# Tuning a minibinder against an SCP domain-containing protein

The target is an SCP domain-containing protein from Pentapetalae.

Target sequence: MNKAFLVFTVLVWRATAQAPPAAVVPPEAQGYLEAHNKARADVGVAPLKWNIQLGKATSLLVRFQRDRQNCQFANLTSGKYGGNQMWATGEVVTPQTVVDNWVSEKTYYTYANNSCAPSHRCGVYTQVVWRNSAELGCALARCSKDQSTLAICFYNPPGNVIGESPY

Starting binder sequence: MKGLDDPEQQIVQIIYNTYAKEIKQMVKDGKTEEEIKAYYDKVLEETEDPNLKKDIKYNVKEALKKIFG

Folding the sequences together gives this model.
């Protein structure tokens, strides 16, 4: 009669002690960082660093917007961090796509007088390249009903300070 | 509650402001406090993400307290 000794090959209980998020950032974090830091380098501004806690908070927010707000934009106007959002339908959205969308507003931005062409939102570009912003956290979520994607990035310190140029 | 400059605190404020606005609109539409509580009990039952559920529960409670006293 075989006893349970053969049956309980004890899987070595691995403590799932989550290794602290050391120097490693989430996979999509590299995409957001690279796209931001390319645009920043183009205007001579120091690169952003990933803030893991900011990324986690952003993930919670995009999931809230997905699950309770139908992927609508969040109201970001009262926070301590700078913010950018993007909403899209129908196509695959990547970190590069998100940041390229904001950087595309550079075409409508006039640095010499810190102005923006009518009907454009140059603030999304100027936040990407904001010299005094140092840290970044981003996330996206997808709404399956309409195949939409909401992406949010937060910046610390916030950019787009009234009366200041981005660089 | 986390620190004042904690990124999660900003998200908590956004969630609170969203629910405060919703609750104020329900009051304007003639809903009673008990109808509003029942609505959010159902929202919580339908929310599967445990971290989101916790944040919703907290922020709805705080918004109801502020609006109804």
């Amino acid at each position: 009669m075989n006893k349970a000794f053969l049956v309980f090959t004890v899987l070595v209980w691995r403590a799932t002690a989550q290794a602290p998020p050391a120097a490693v950032v989430p996979p999509e974090a590299q995409g957001y960082l690279e796209a931001h830091n390319k645009a920043r380098a183009d205007v001579g501004v120091a690169p952003l660093k990933w803030n893991i806690q900011l990324g986690k908070a952003t993930s919670l927010l995009v999931r809230f917007q997905r699950d309770r707000q139908n992927c609508q934009f969040a109201n970001l106007t009262s926070g301590k961090y700078g913010g950018n959002q993007m909403w899209a339908t129908g196509e695959v959205v990547t970190p590069q796509t998100v940041v390229d969308n904001w950087v595309s507003e550079k075409t409508y931005y006039t640095y010499a007088n810190n102005s923006c062409a009518p009907s454009h939102r140059c603030g999304v570009y100027t936040q990407v390249v904001w010299r005094n912003s140092a840290e970044l956290g981003c996330a996206l979520a997808r709404c399956s009903k309409d195949q939409s994607t909401l992406a949010i990035c937060f910046y610390n310190p916030p950019g787009n300070v009234i009366g200041e140029s981005p660089y | 509650m986390k620190g004042l400059d904690d990124p999660e605190q900003q998200i908590v404020q956004i969630i609170y402001n969203t629910y405060a606005k919703e609750i104020k609109q329900m009051v304007k539409d003639g809903k009673t406090e008990e109808e509003i509580k029942a609505y959010y009990d159902k929202v919580l039952e339908e929310t599967e993400d445990p971290n989101l559920k916790k944040d919703i529960k907290y922020n709805v409670k705080e918004a109801l307290k502020k609006i109804f006293g």

All structures and binding outcomes here are computed predictions, untested at the bench.

## Round 1: E22->H and V43->A

The binder's E22, in helix 1, hydrogen-bonds to target Q69, while its V43, in helix 2, rests against target R68. With histidine and alanine in their places, predicted binding is essentially unchanged.

The hydrogen bond disappears and the alanine only grazes the arginine, so neither contact seems essential here. The starting design remains the running best.

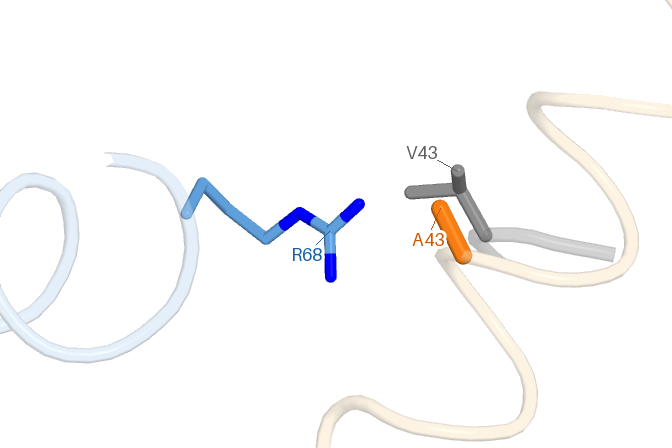
The V43->A edit beside target R68, with the old side chain in gray, the new one in orange and the target in blue. Dashes in these pictures mark polar contacts in a single prediction; the discussion ignores those that don't recur across predictions.

## Round 2: E8->D

Binder E8, in helix 1, hardly reaches target A57. Shortening it to aspartate makes no real difference in silico, and the edit is dropped.

The aspartate settles against target A57, but contacts elsewhere are both gained and lost, perhaps canceling out.

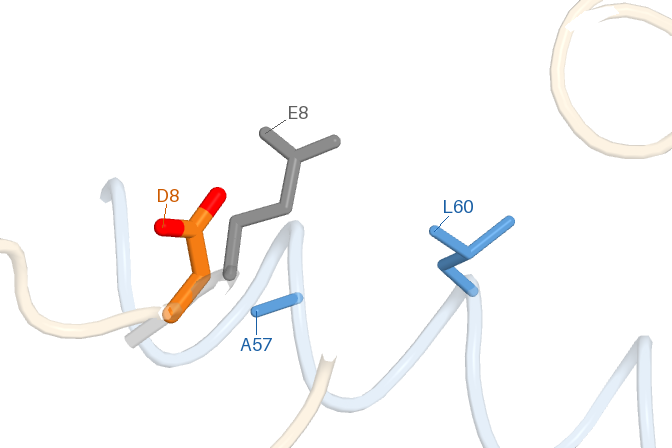
The E8->D edit near target A57 and L60.

## Round 3: I14->N

Asparagine replaces binder I14, a helix 1 residue that leans on target L61. The variant is expected to be a weaker binder, so isoleucine stays.

There is no reliable model of this complex to inspect. Plausibly, a polar amide is a poor partner for the target's greasy leucine.

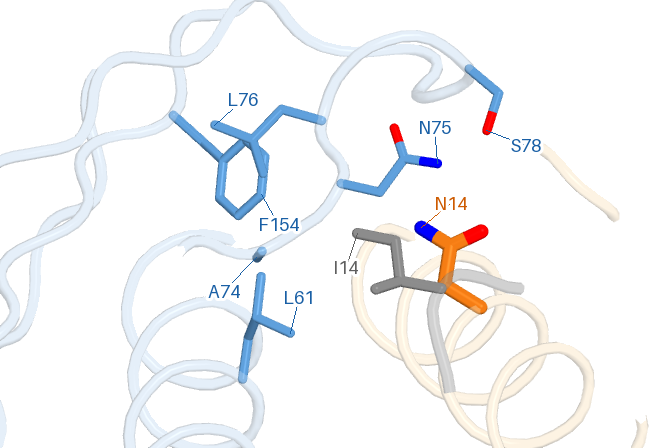
The I14->N edit among target L61, L76 and F154.

## Round 4: I15->T

Next along helix 1, binder I15 lies against target F64. Threonine here is predicted to boost binding greatly, and this design becomes the running best.

The threonine keeps the ring contact. Elsewhere, binder E22 gains a salt bridge to target R68 and binder Q10 a hydrogen bond to the backbone of target S78, while binder I56 leaves target R68. A smaller side chain may let the helix seat more comfortably.

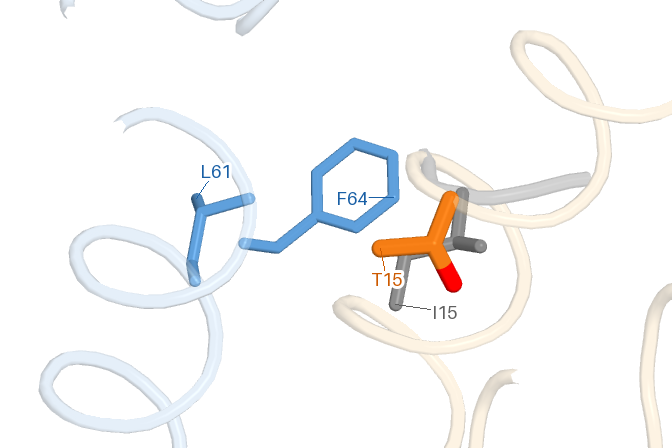
The I15->T edit next to target L61 and F64.

## Round 5: I11->V and N51->D

Binder I11, in helix 1, sits in a hydrophobic patch formed by target A57, L60, L61 and F154. Binder N51, in helix 3, just brushes target L60. Together, the edits outperform the running best in silico, and both are carried forward.

Valine covers the same patch with less bulk, and aspartate forms a salt bridge with target R63. Better fit, complementary charge or both could be responsible.

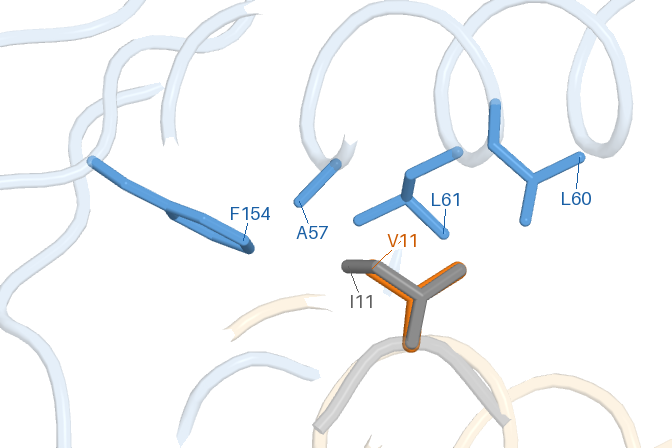
The I11->V edit amid target A57, L60, L61 and F154.

## Round 6: Q10->F

From helix 1, binder Q10 touches G79 in a target loop and hydrogen-bonds to the backbone of target K80 and Y81. Phenylalanine leaves predicted binding about where it was and is not kept.

The ring lies against target K80, Y81 and F154, so new packing may simply offset the lost hydrogen bonds.

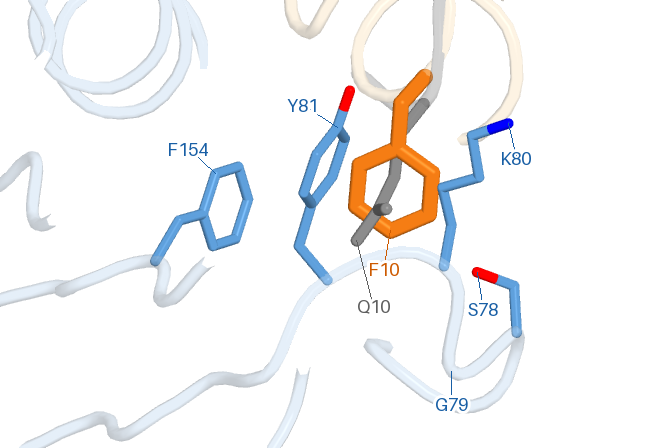
The Q10->F edit by target K80, Y81 and F154.

## Round 7: D5->I and D51->S

In the running best, the binder's loop residue D5 has no stable target contact, while its D51 pairs with target R63. Replacing both aspartates is predicted to diminish binding, and neither edit survives.

Isoleucine gains contacts with target K80 and Y81, but serine gives up the salt bridge. That loss is a plausible cause, consistent with round 5, although neither round isolates it.

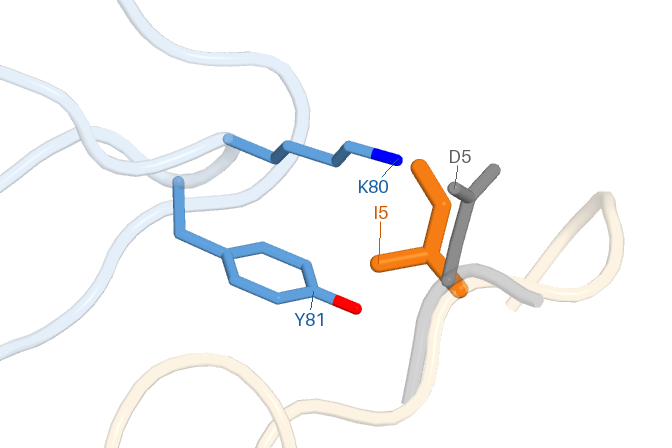
The D5->I edit alongside target K80 and Y81.

## Round 8: E8->D and I14->V

Binder E8 now rests on target A57, and binder I14 still meets target L61. With each shortened by a carbon, predicted binding is sharply reduced, and the running best stands.

Valine still reaches target L61, but aspartate nearly loses target A57, and binder V11 separates from target F154. Because E8->D was neutral in round 2, suspicion falls on I14->V, though that earlier test used a different background.

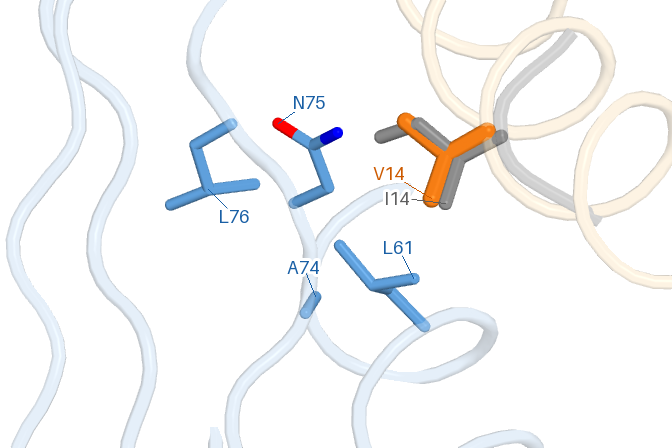
The I14->V edit facing target L61, A74, N75 and L76.

## Round 9: V11->L

Leucine takes the place of binder V11, which contacts target A57, L60, L61 and F154. The result is far inferior by the score and is set aside.

Despite being larger, leucine loses target L60 and L61, and binder Q10 loses its hydrogen bond to the backbone of target K80. Valine and isoleucine both branch next to the backbone and both cover the whole patch, which suggests that shape matters beyond hydrophobicity.

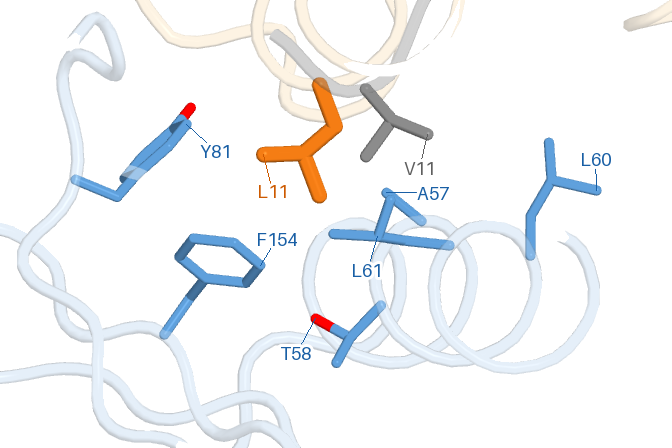
The V11->L edit with target A57, L60, L61 and F154.

## Round 10: T15->F and Y39->A

Binder T15 touches target F64, while binder Y39, in helix 2, only skims target R68. This pair of edits underperforms in silico and is discarded.

Phenylalanine spreads across target L60, L61 and F64, and alanine makes no lasting contact. A preference for a small residue at binder position 15 would fit round 4, but removing the tyrosine could also disturb the binder's own fold.

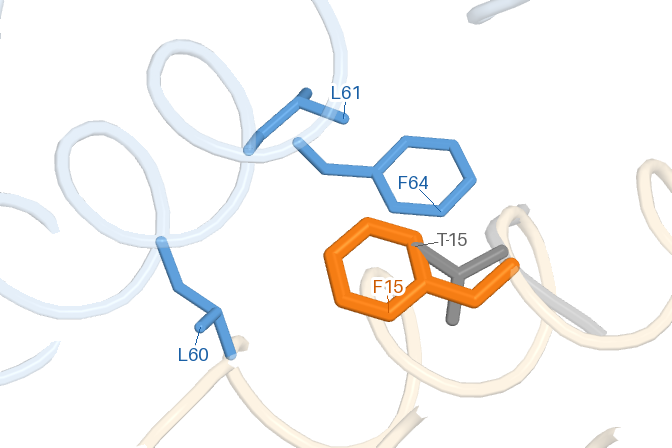
The T15->F edit against target L60, L61 and F64.

## Round 11: Y19->L and D55->M

Binder Y19, in helix 1, presses on target F64, which binder D55, in helix 3, scarcely reaches. With leucine and methionine, predicted binding is improved, making this the running best.

Leucine maintains the ring contact, methionine engages target L60 and F64, and binder T18 and E22 pick up contacts with target Q69. Swapping a charge for a flexible nonpolar chain should suit this oily surface, though the credit belongs to the pair.

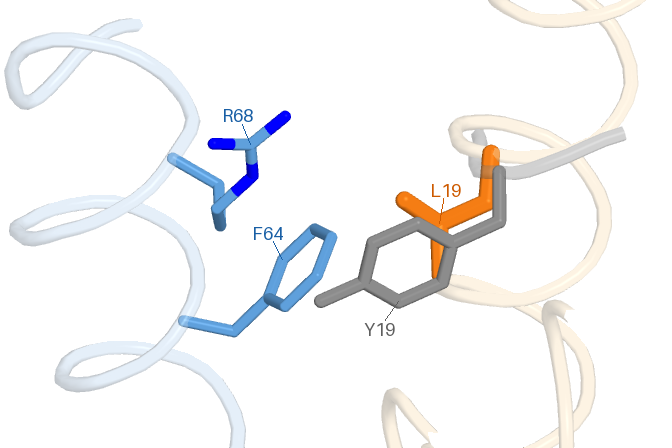
The Y19->L edit near target F64 and R68.

## Round 12: Q10->Y

Binder Q10 currently contacts target G79 and Y81 and hydrogen-bonds to the backbone of target K80. Tyrosine is about level with it by the score, so glutamine stays.

The new ring meets target Y81 and F154, apparently another even exchange of polar bonding for aromatic packing.

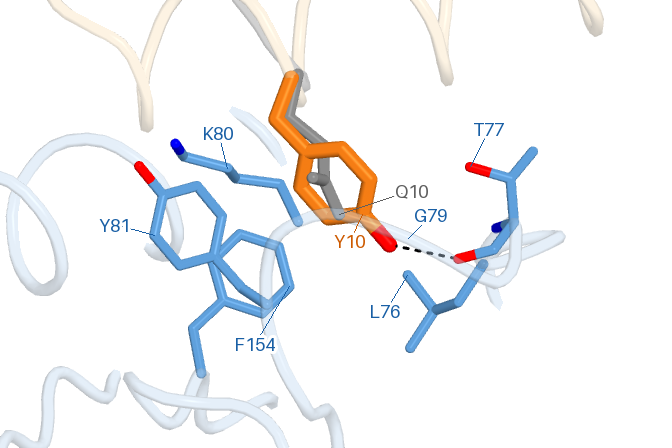
The Q10->Y edit beside target G79, K80, Y81 and F154.

## Round 13: D49->G and L52->A

The binder's loop residue D49 forms a salt bridge with target R63, and its L52, in helix 3, lies across target R63, F64 and D67. Cutting both back has little effect on predicted binding, and the edits are not adopted.

Glycine and alanine lose nearly all those contacts. Binder D51 and M55 may already serve this region well enough to cover the loss.

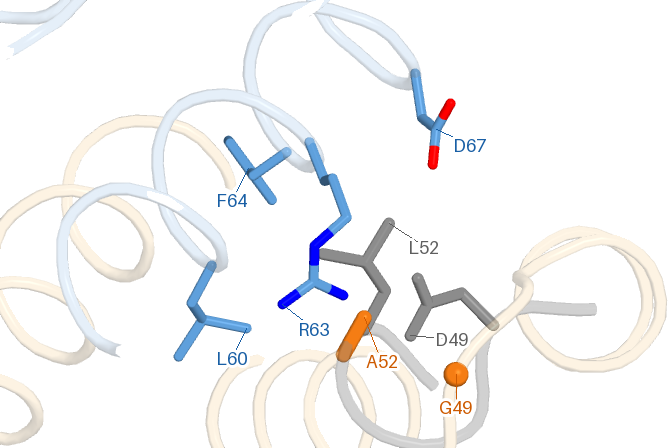
The L52->A and D49->G edits opposite target L60, R63, F64 and D67.

## Round 14: Q10->E

Glutamate puts a negative charge at binder Q10, where glutamine meets the target loop from G79 to Y81. The variant is expected to bind about equally well, leaving the running best in place.

It hydrogen-bonds to target S78 and rests against target K80 and Y81. No salt bridge to the lysine appears, which may be why the charge adds nothing.

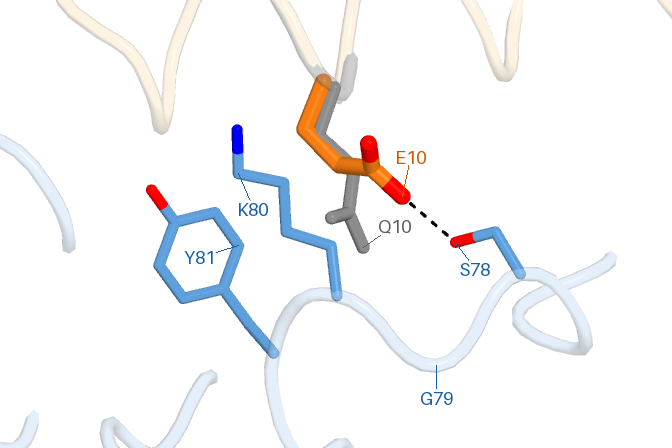
The Q10->E edit along target S78, G79, K80 and Y81.

## Round 15: Q10->L and E22->S

Binder Q10 bonds to the backbone of target K80, while binder E22 makes a salt bridge with target R68 and a hydrogen bond with target Q69. Predicted binding holds steady after both edits, and neither is retained.

Leucine finds target Y81 and F154, and serine has no consistent partner. As in round 1, the glutamate looks dispensable, unless the leucine is masking its loss.

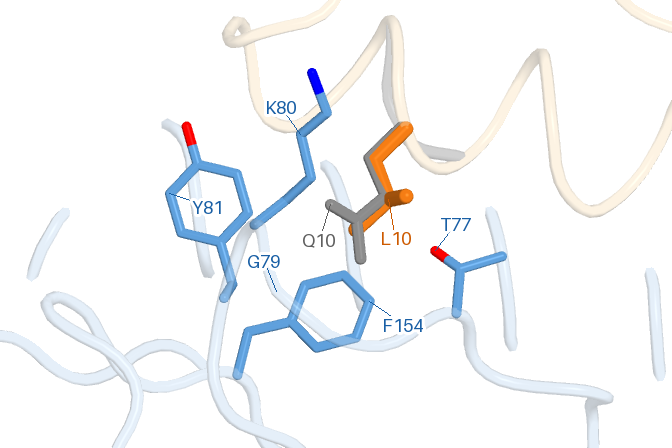
The Q10->L edit next to target K80, Y81 and F154.

## Round 16: D6->V and E8->V

The binder's loop residue D6 makes only glancing contact with target Y81, as its E8 does with target A57 and L60. Valines at both sites perform much like the running best in silico and are left behind.

The first remains marginal, while the second nestles against target K56 and A57. These sites may be too peripheral for added hydrophobicity to pay.

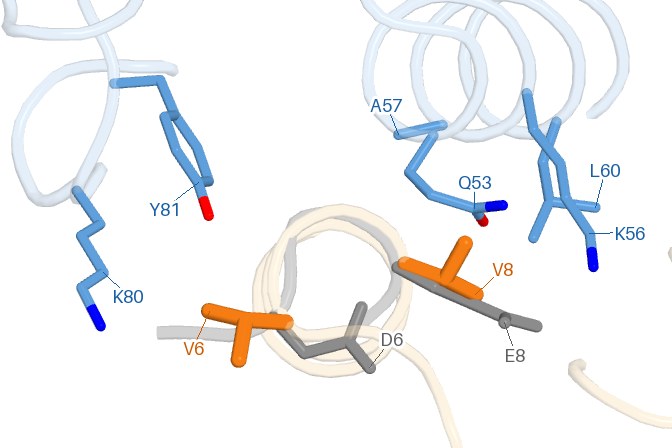
The E8->V and D6->V edits near target K56, A57, K80 and Y81.

## Round 17: T18->S and L19->Y

In helix 1, binder T18 touches target F64 and Q69, and binder L19 shares target F64. Trimming the first and restoring tyrosine at the second reduces predicted binding, so both edits are rejected.

Both new residues reach target F64, and tyrosine adds a hydrogen bond to target R68. However, serine misses target Q69, binder E22 loses its bond to that residue, and binder I56 leaves target F64. Either edit could be loosening the local fit.

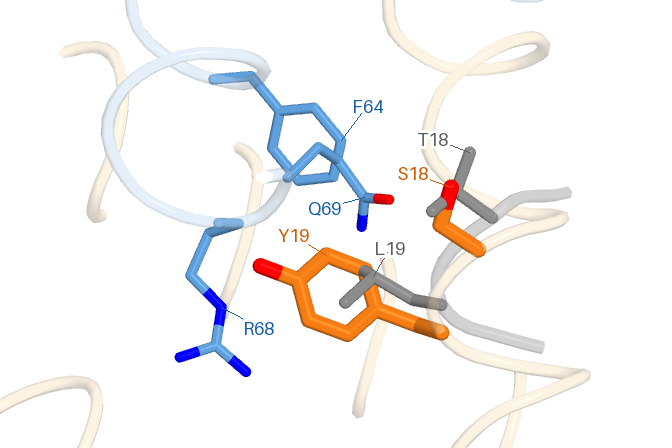
The T18->S and L19->Y edits around target F64, R68 and Q69.

## Round 18: D5->Y and Q10->Y

Tyrosines replace binder D5, which lacks a persistent contact, and binder Q10, which meets target G79, K80 and Y81. Predicted binding is effectively unchanged, and the running best stays.

Both rings touch target Y81, and the second also reaches target S78, K80 and F154. Extra packing around this loop again seems to earn little.

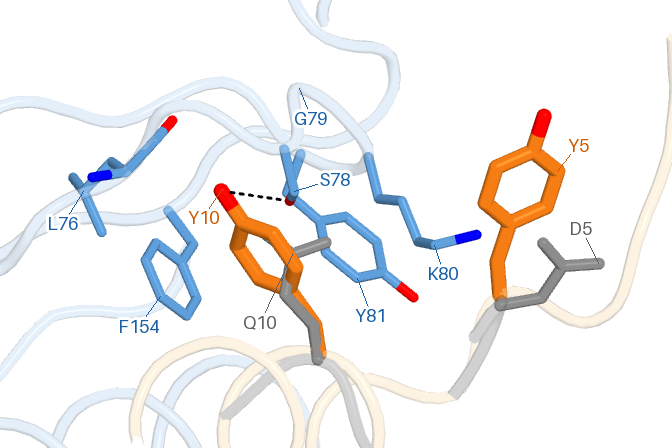
The Q10->Y and D5->Y edits by target S78, K80, Y81 and F154.

## The overall best design

The round 11 design ranks highest and is expected to be a much stronger binder than the start. It carries I11->V, I15->T, Y19->L, N51->D and D55->M.

Final binder sequence: MKGLDDPEQQVVQITYNTLAKEIKQMVKDGKTEEEIKAYYDKVLEETEDPDLKKMIKYNVKEALKKIFG

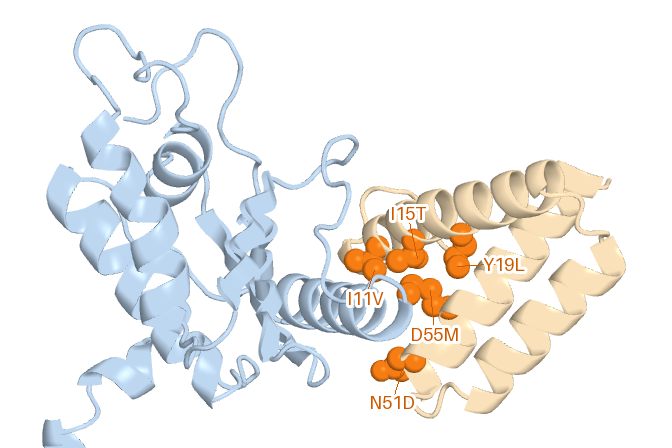
The whole final complex, with the target in pale blue, the binder in pale orange and side chains that differ from the start as orange spheres.

## What this target wants from a binder

The predictions favor a close fit between binder helix 1 and the hydrophobic surface of target A57, L60, L61, F64 and F154. That means a compact, beta-branched residue such as valine at binder position 11, isoleucine at 14 and a small threonine at 15, the only edit predicted to help on its own.

Around target F64, they favor binder T18 with nonpolar L19 and M55, and opposite target R63, an acidic residue at binder position 51. These preferences all come from paired edits, so they are less certain.

Binder position 10 accepts polar, acidic, aliphatic and aromatic side chains. Changes at binder positions 6, 8, 22, 43, 49 and 52 can also leave predicted binding intact, even when a salt bridge goes.

On the binder, the predictions argue against leucine at 11 and asparagine at 14. More tentatively, they disfavor valine at 14, a bulky ring at 15 and removing the charge at 51. Across this modeled interface, matching the shape of the hydrophobic patch appears to matter more than adding contacts at its edge.